Client: The target is small ribosomal subunit protein uS15 from Coxiella burnetii: MSLASAETAKIVKEYQLGKDDTGSPEVQVAILTAKIIKLTDHMKAHKHDHHSRRGLLRMVSQRRKLLNFLKRNDLQRYLKLIERLGLRS

The starting nanobody, numbered sequentially along its chain, is: EVQLVESGGGLVQPGGSLTLSCAASGFTFSSYVMAWYRQAPGKKRELVAYIFLSGLALYMDSVKGRFTISRDNAKNSVYLQMNSLRAEDTAVYYCAKLAVIDVGGPGADPDYWGQGTLVTVSS

The predicted pose of the binder on its target:
Amino acid sequence: MSLASAETAKIVKEYQLGKDDTGSPEVQVAILTAKIIKLTDHMKAHKHDHHSRRGLLRMVSQRRKLLNFLKRNDLQRYLKLIERLGLRS
Amino acid sequence: EVQLVESGGGLVQPGGSLTLSCAASGFTFSSYVMAWYRQAPGKKRELVAYIFLSGLALYMDSVKGRFTISRDNAKNSVYLQMNSLRAEDTAVYYCAKLAVIDVGGPGADPDYWGQGTLVTVSS
């Protein structure tokens, strides 16, 4: 529960490929990145919360899978997305 | 060398507003996620807001709706507009540059900090 509906809607609007896109790799990766950042900051204050740590690792893995899918299928979209999000391979 | 210089802190009454600025130099500003953190007396430094390269912003729940982070890549600057200030917002506010986030890693910690600017909310 790291993102409010309004935050999610802003991310969708920013990263959507077209007006009705709610599920493209770009949108999904952007949402995951926001969640990962917020949870990572939470974990600094709650180092013993192993449930949240496992959740963090799952989201990082899910983001990697989506990015690998995008890279295999459209290198230019992949490169633009990681630039926009401040990620590196 | 990377430099982050915060300004705009001061004394303000509850319900008041204040705008913090951070001037950045020594790196390609437009290529990095930037953030504001704060540290209240006797407490650990905590995230306030992140701003992505695209301008997308994320906020801690305690400031959402009251604070707005923005960036101006042409001026190498990050701003924090603080409205409806409360006593619990009293803290030293720090501008931070995040390291590049590894696609396989959890997230990035700040790798550089400014000296901070004090915001005091008191009647």

Consultant: Every structure and every effect on binding here is a computational prediction, not a measurement.

Client: What does changing the binder's Ile101 to Phe in CDR3 do?

Consultant: It is predicted to diminish binding, so the start remains the working design. Neither version is placed reliably on the target, so contacts cannot say why.

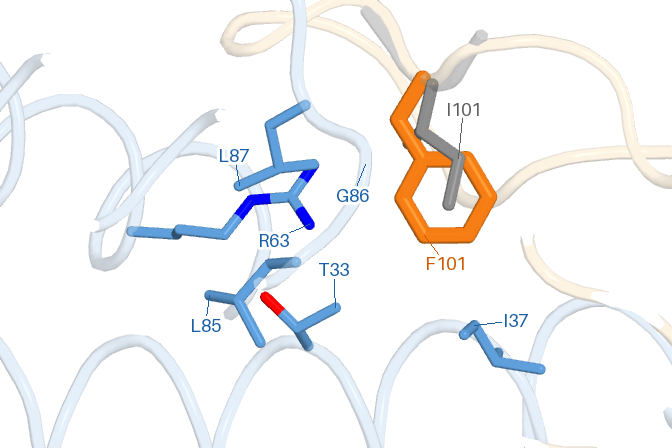
Ile101 to Phe, with the old side chain gray, the new one orange, and target residues including Ile37 and Leu87 blue. These views use one predicted model apiece and draw its polar contacts as dashes; the text follows the consensus of the predictions, so the two can differ.

Client: And Ser54 to Tyr in CDR2?

Consultant: It scores about level with the start and is not kept. The binding position stays uncertain.

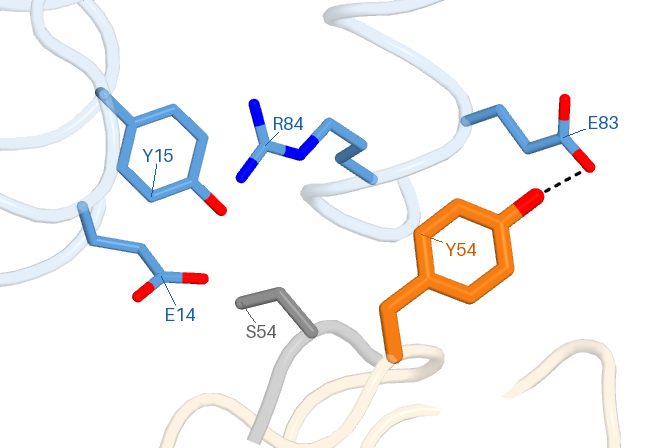
Ser54 to Tyr, with target Glu14, Tyr15 and Arg84.

Client: What about Phe52 to Trp, Ser54 to Phe and Leu56 to Trp together?

Consultant: This variant scores below the start. Adding aromatic bulk to CDR2 yields no dependable pose, and no single substitution can be blamed.

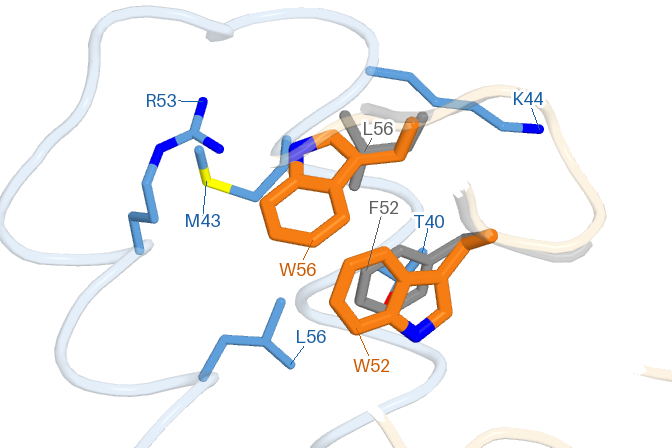
Leu56 to Trp and Phe52 to Trp, with the old binder overlaid on the new pose near target Thr40, Met43 and Arg53.

Client: Leu56 to Val, with Gly105 to Ser and Asp109 to Gly in CDR3?

Consultant: Predicted binding is essentially unchanged, with no trustworthy interface to interpret. The start stays.

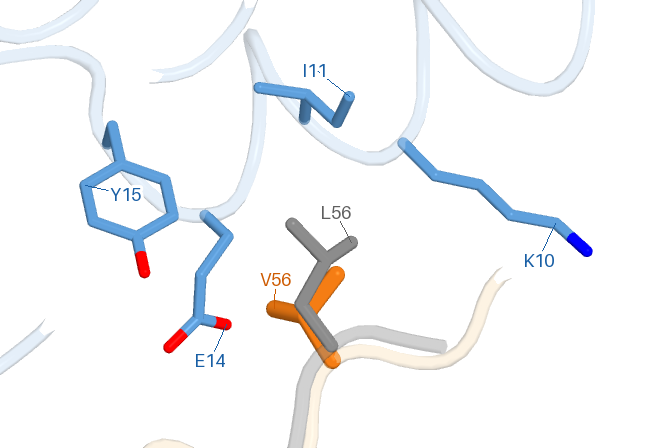
Leu56 to Val, with target Ile11, Glu14 and Tyr15.

Client: How about Val33 to Asn, Leu58 to Ile and Gly107 to Pro, one in each CDR?

Consultant: They are predicted to boost binding, and this becomes the working design. A credible pose appears: binder Asn33 hydrogen-bonds to the backbone of target Leu85, Ile58 rests against target Ala34 and Lys38, and Pro107 covers the target's helical Ile36, Ile37 and Thr40. Asparagine offers a polar group that valine lacks, and proline may stiffen CDR3, but their contributions cannot be separated.

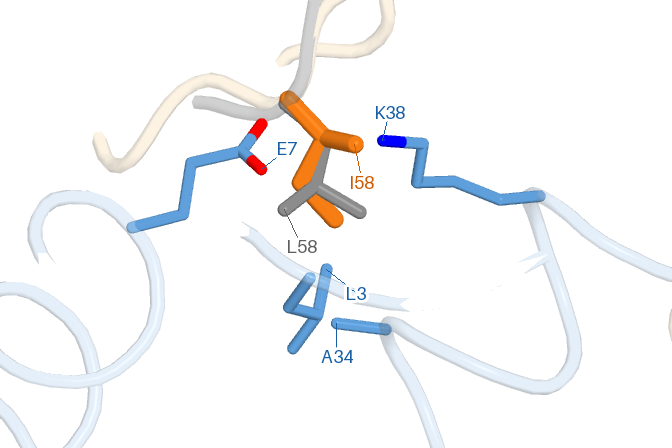
Leu58 to Ile, with target Ala34 and Lys38.

Client: From there, Ser54 to Asp, Val103 to Ala and Pro107 to Gly?

Consultant: The variant scores far below the working design and is dropped. The pose becomes uncertain again. Binder Val103 had nestled against target Leu67 and the tail from Leu87 to Ser89, so shrinking it while removing the proline plausibly weakens two patches. Asp54 might also repel target Glu14, which serine only grazed.

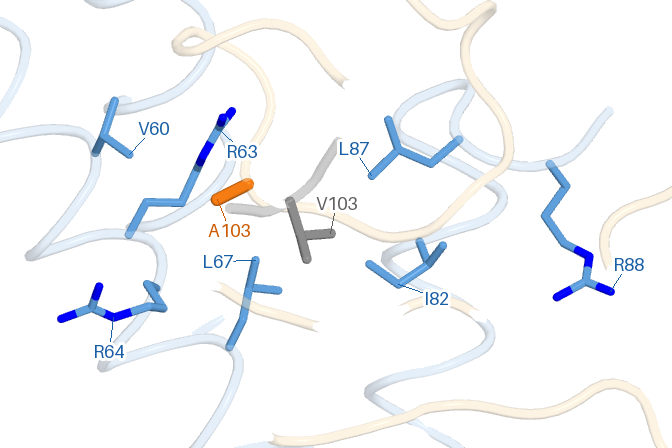
Val103 to Ala, with target Arg63, Leu67 and Leu87.

Client: What about Pro107 to His alone?

Consultant: It scores slightly above the working design and replaces it. Histidine keeps the contacts with target Ile37 and Thr40 but loses Ile36, which does not explain the small gain.

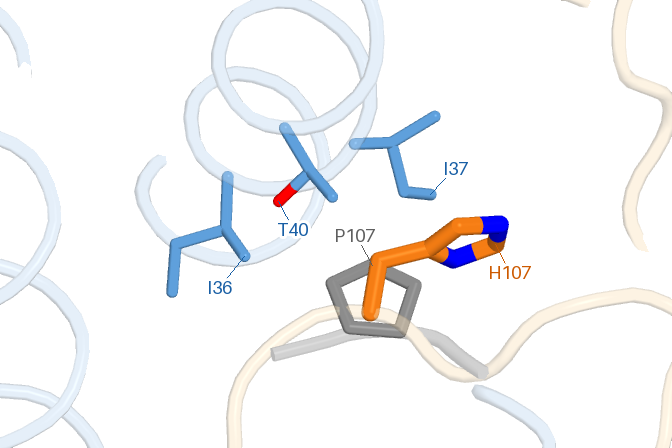
Pro107 to His, with target Ile36, Ile37 and Thr40.

Client: And His107 to Ala?

Consultant: Predicted binding hardly moves, so histidine stays. Alanine reaches the same two target residues, suggesting that a large side chain is unnecessary here. Elsewhere, binder Leu56 gains contact with target Tyr15, while Ser54 loses a hydrogen bond to target Glu14.

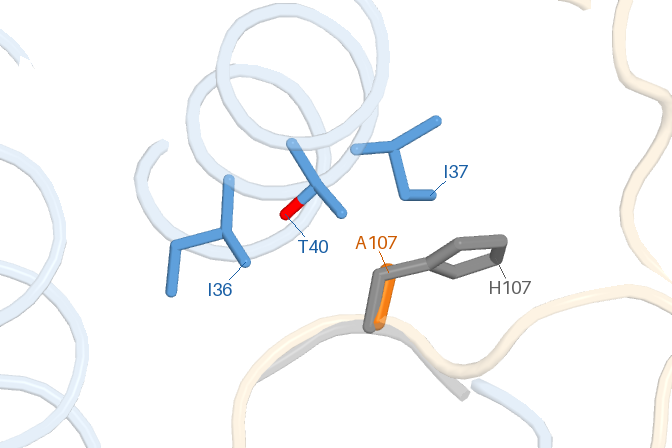
His107 to Ala, with target Ile36, Ile37 and Thr40.

Client: Asn33 to Ile, Val100 to Thr and Val103 to Glu?

Consultant: The result is a near tie, and the working design stands. Ile33 gives up asparagine's hydrogen bond, while Thr100 meets target Leu87 and Arg88 as valine did. Glu103 keeps the backbone pairing with target Arg88 and adds hydrogen bonds to target Arg63 and Tyr78. Gains and losses may cancel.

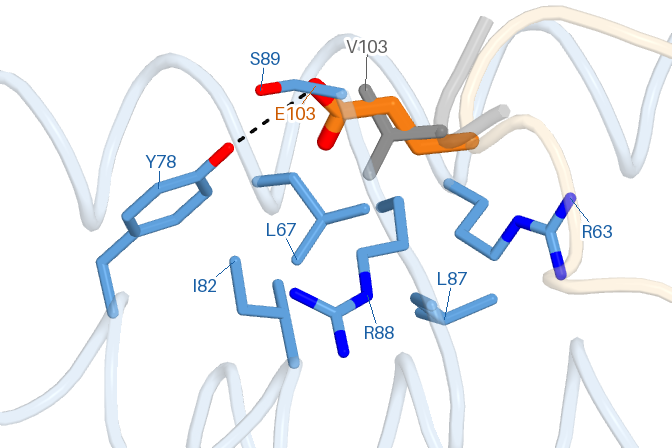
Val103 to Glu, with target Arg63, Leu67, Tyr78 and Arg88.

Client: Leu53 to Thr, Val100 to Pro and His107 to Pro?

Consultant: This combination is predicted to boost binding greatly and becomes the working design. In CDR2, Leu53 only brushed the target, whereas Thr53 hydrogen-bonds to the backbone of target Glu83 and Arg84. A small hydroxyl probably suits this helix end, where carbonyls lack partners. Binder Ser54 and Leu56 also gain contacts with target Tyr15. Pro100 touches less than valine did and Pro107 matches histidine's contacts, so any help from them may come through loop shape.

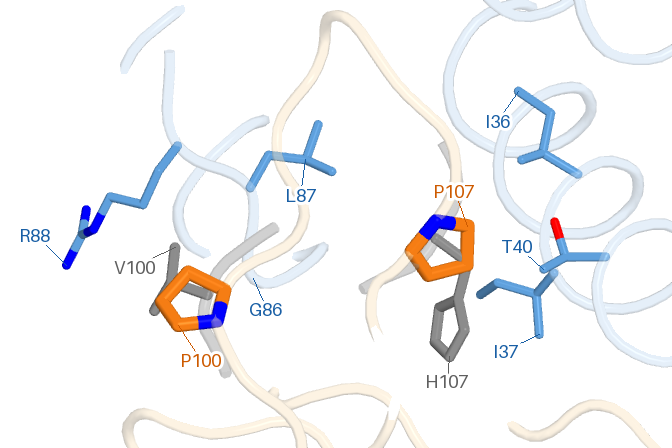
His107 to Pro and Val100 to Pro, with target Ile37, Thr40, Gly86 and Arg88.

Client: Tyr50 to Ile, Val103 to Asp and Gly105 to Trp?

Consultant: They are predicted to diminish binding sharply and are not kept. No reliable pose remains. Binder Tyr50 had leaned on target Ile37, and the backbones of Val103 and Gly105 had bonded to target Arg63. Aspartate may sit poorly beside target Leu67 and Leu87, and tryptophan may crowd the loop.

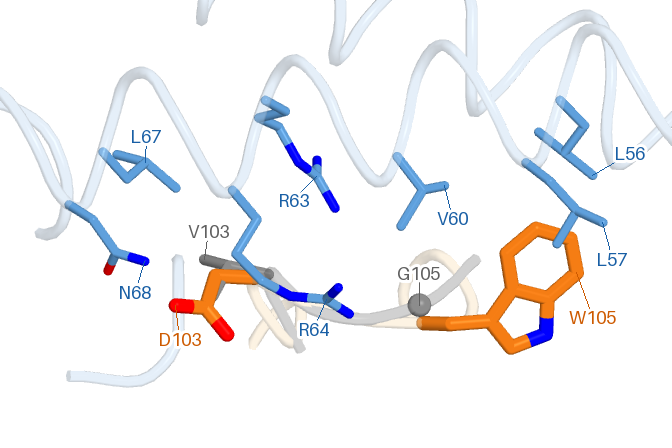
Val103 to Asp and Gly105 to Trp, with target Val60, Arg63 and Leu67.

Client: What does Ile101 to Val do?

Consultant: It scores far below the working design, so isoleucine stays. Both residues pair with the backbone of target Gly86 and Arg88 and touch Leu87, so the local contacts do not explain the drop. Losing a methyl group may shift the fit, since CDR2 loses hydrogen bonds to target Glu14, Tyr15 and Glu83.

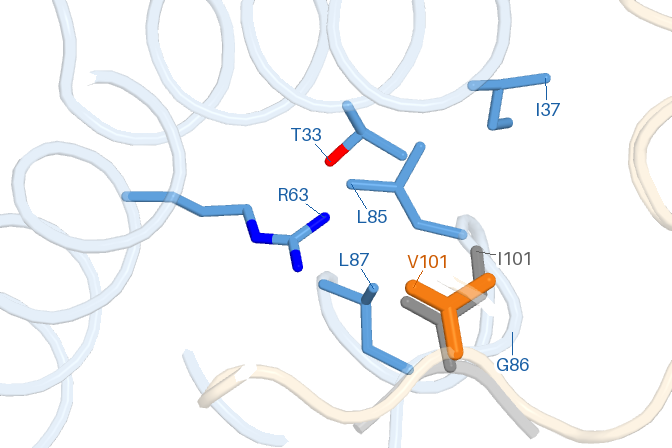
Ile101 to Val, with target Ile37, Gly86 and Leu87.

Client: And Ser54 to Gly?

Consultant: That is predicted to boost binding, and it joins the working design. Serine's hydrogen bonds to target Glu14 and Tyr15 disappear, leaving a bond between the glycine backbone and that of target Arg84. Fewer contacts would not suggest a gain, but glycine may let the loop turn more comfortably against the helix end.

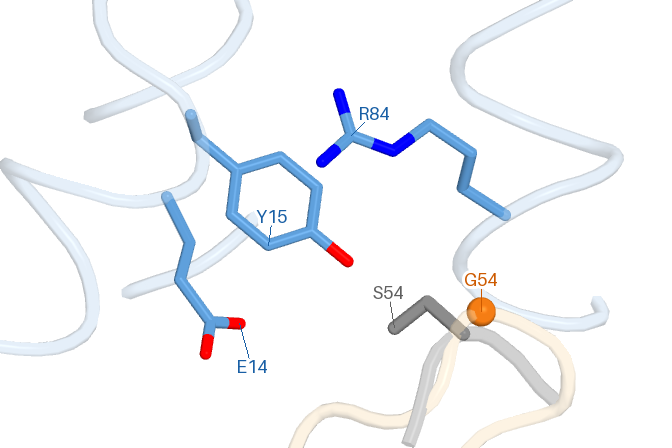
Ser54 to Gly, with target Glu14, Tyr15 and Arg84.

Client: Pro100 to Gln?

Consultant: The two score about alike, and proline stays. Glutamine lies against target Gly86, which proline only skims, but the added contact brings no evident benefit.

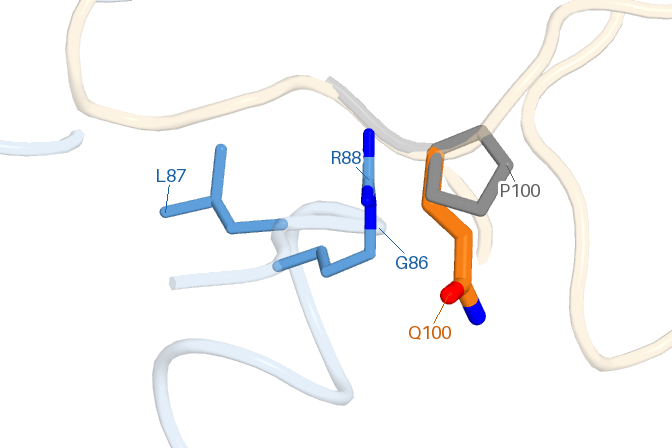
Pro100 to Gln, with target Gly86, Leu87 and Arg88.

Client: Phe52 to Tyr, Tyr59 to Gln and Asp102 to Trp?

Consultant: This variant scores far below the working design and is set aside. Tyr52 retains phenylalanine's packing and adds a hydrogen bond to the backbone of target Thr33. However, Gln59 loses a backbone hydrogen bond to target Lys38, and Trp102 trades one to target Arg63 for contact with the tail. Those losses may matter, though none is tested separately.

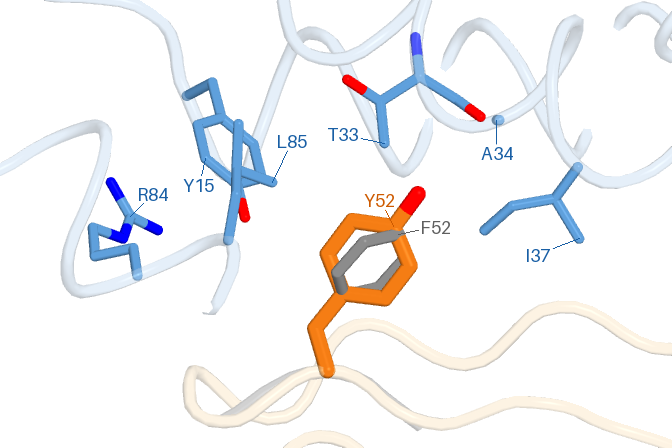
Phe52 to Tyr, with target Thr33, Ile37 and Leu85.

Client: What about Phe52 to Glu by itself?

Consultant: It is predicted to diminish binding severely, so phenylalanine stays. The ring sits against target Thr33, Ile37 and Leu85, and with glutamate the pose is no longer dependable. This largely nonpolar patch probably cannot compensate for burying a charge.

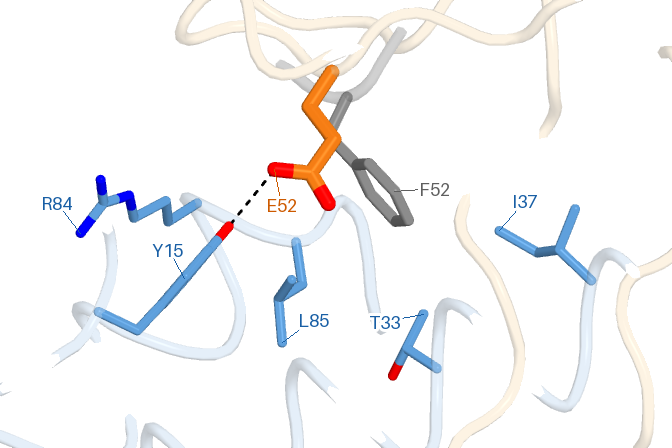
Phe52 to Glu, with target Thr33, Ile37 and Leu85.

Client: Leu56 to Val, Val103 to Ala and Gly104 to Asn?

Consultant: Together they score below the working design and are not adopted. Val56 meets target Glu14 in place of Ile11 and Tyr15. Ala103 still pairs with the backbone of target Arg88 but no longer reaches Leu67 or Leu87. Asn104 contacts target Arg64 more than glycine did, apparently too little to offset the lost hydrophobic packing.

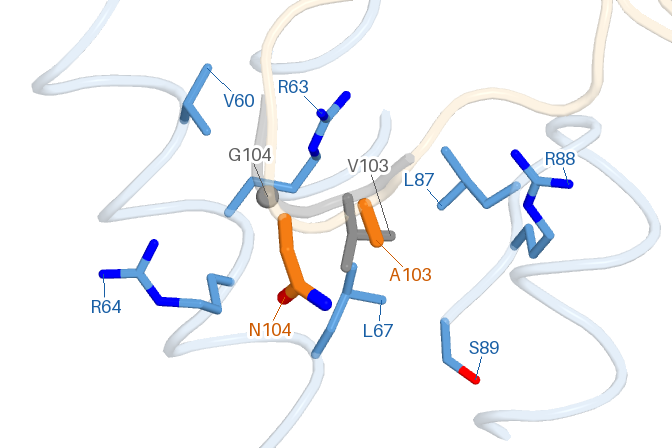
Val103 to Ala and Gly104 to Asn, with target Arg64, Leu67, Leu87 and Arg88.

Client: Which design comes out best overall?

Consultant: The one carrying Val33 to Asn, Leu53 to Thr, Ser54 to Gly, Leu58 to Ile, Val100 to Pro and Gly107 to Pro. It scores far above the start, with a confidently modelled interface: EVQLVESGGGLVQPGGSLTLSCAASGFTFSSYNMAWYRQAPGKKRELVAYIFTGGLAIYMDSVKGRFTISRDNAKNSVYLQMNSLRAEDTAVYYCAKLAPIDVGGPPADPDYWGQGTLVTVSS

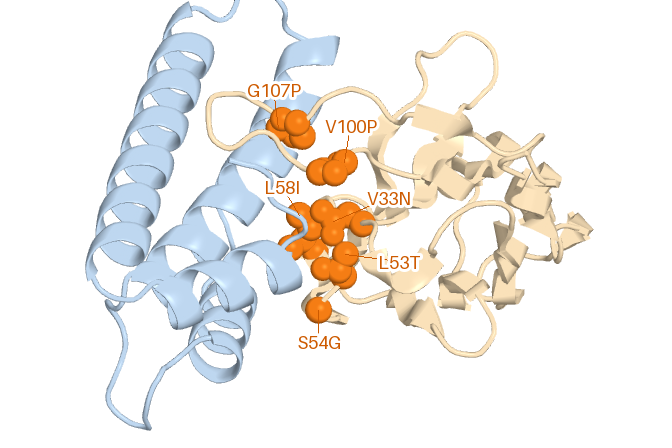
The final complex, with the target pale blue, the binder pale orange and side chains that differ from the start as orange spheres.

Client: So what does this target want from a binder?

Consultant: The predictions favor hydrophobic packing supported by backbone hydrogen bonds. The clearest evidence, from single substitutions, supports binder Phe52 on target Thr33, Ile37 and Leu85, Ile101 along the target's tail, and Gly54 at the helix end.

Combined substitutions suggest small hydrogen-bonding side chains at binder positions 33 and 53, and aliphatic ones at 56, 58 and 103, although glutamate is tolerated at 103 in one combination. Around these, binder Asp61, Lys64 and Asp109 form modelled salt bridges with target Lys38, Glu7 and Lys44, respectively. Positions 100 and 107 accept several side chains.

The predictions argue against glutamate at 52 and either valine or phenylalanine at 101. Less certainly, they disfavor shrinking Val103 or putting tryptophan at 102 or 105, where the CDR3 backbone holds target Arg63.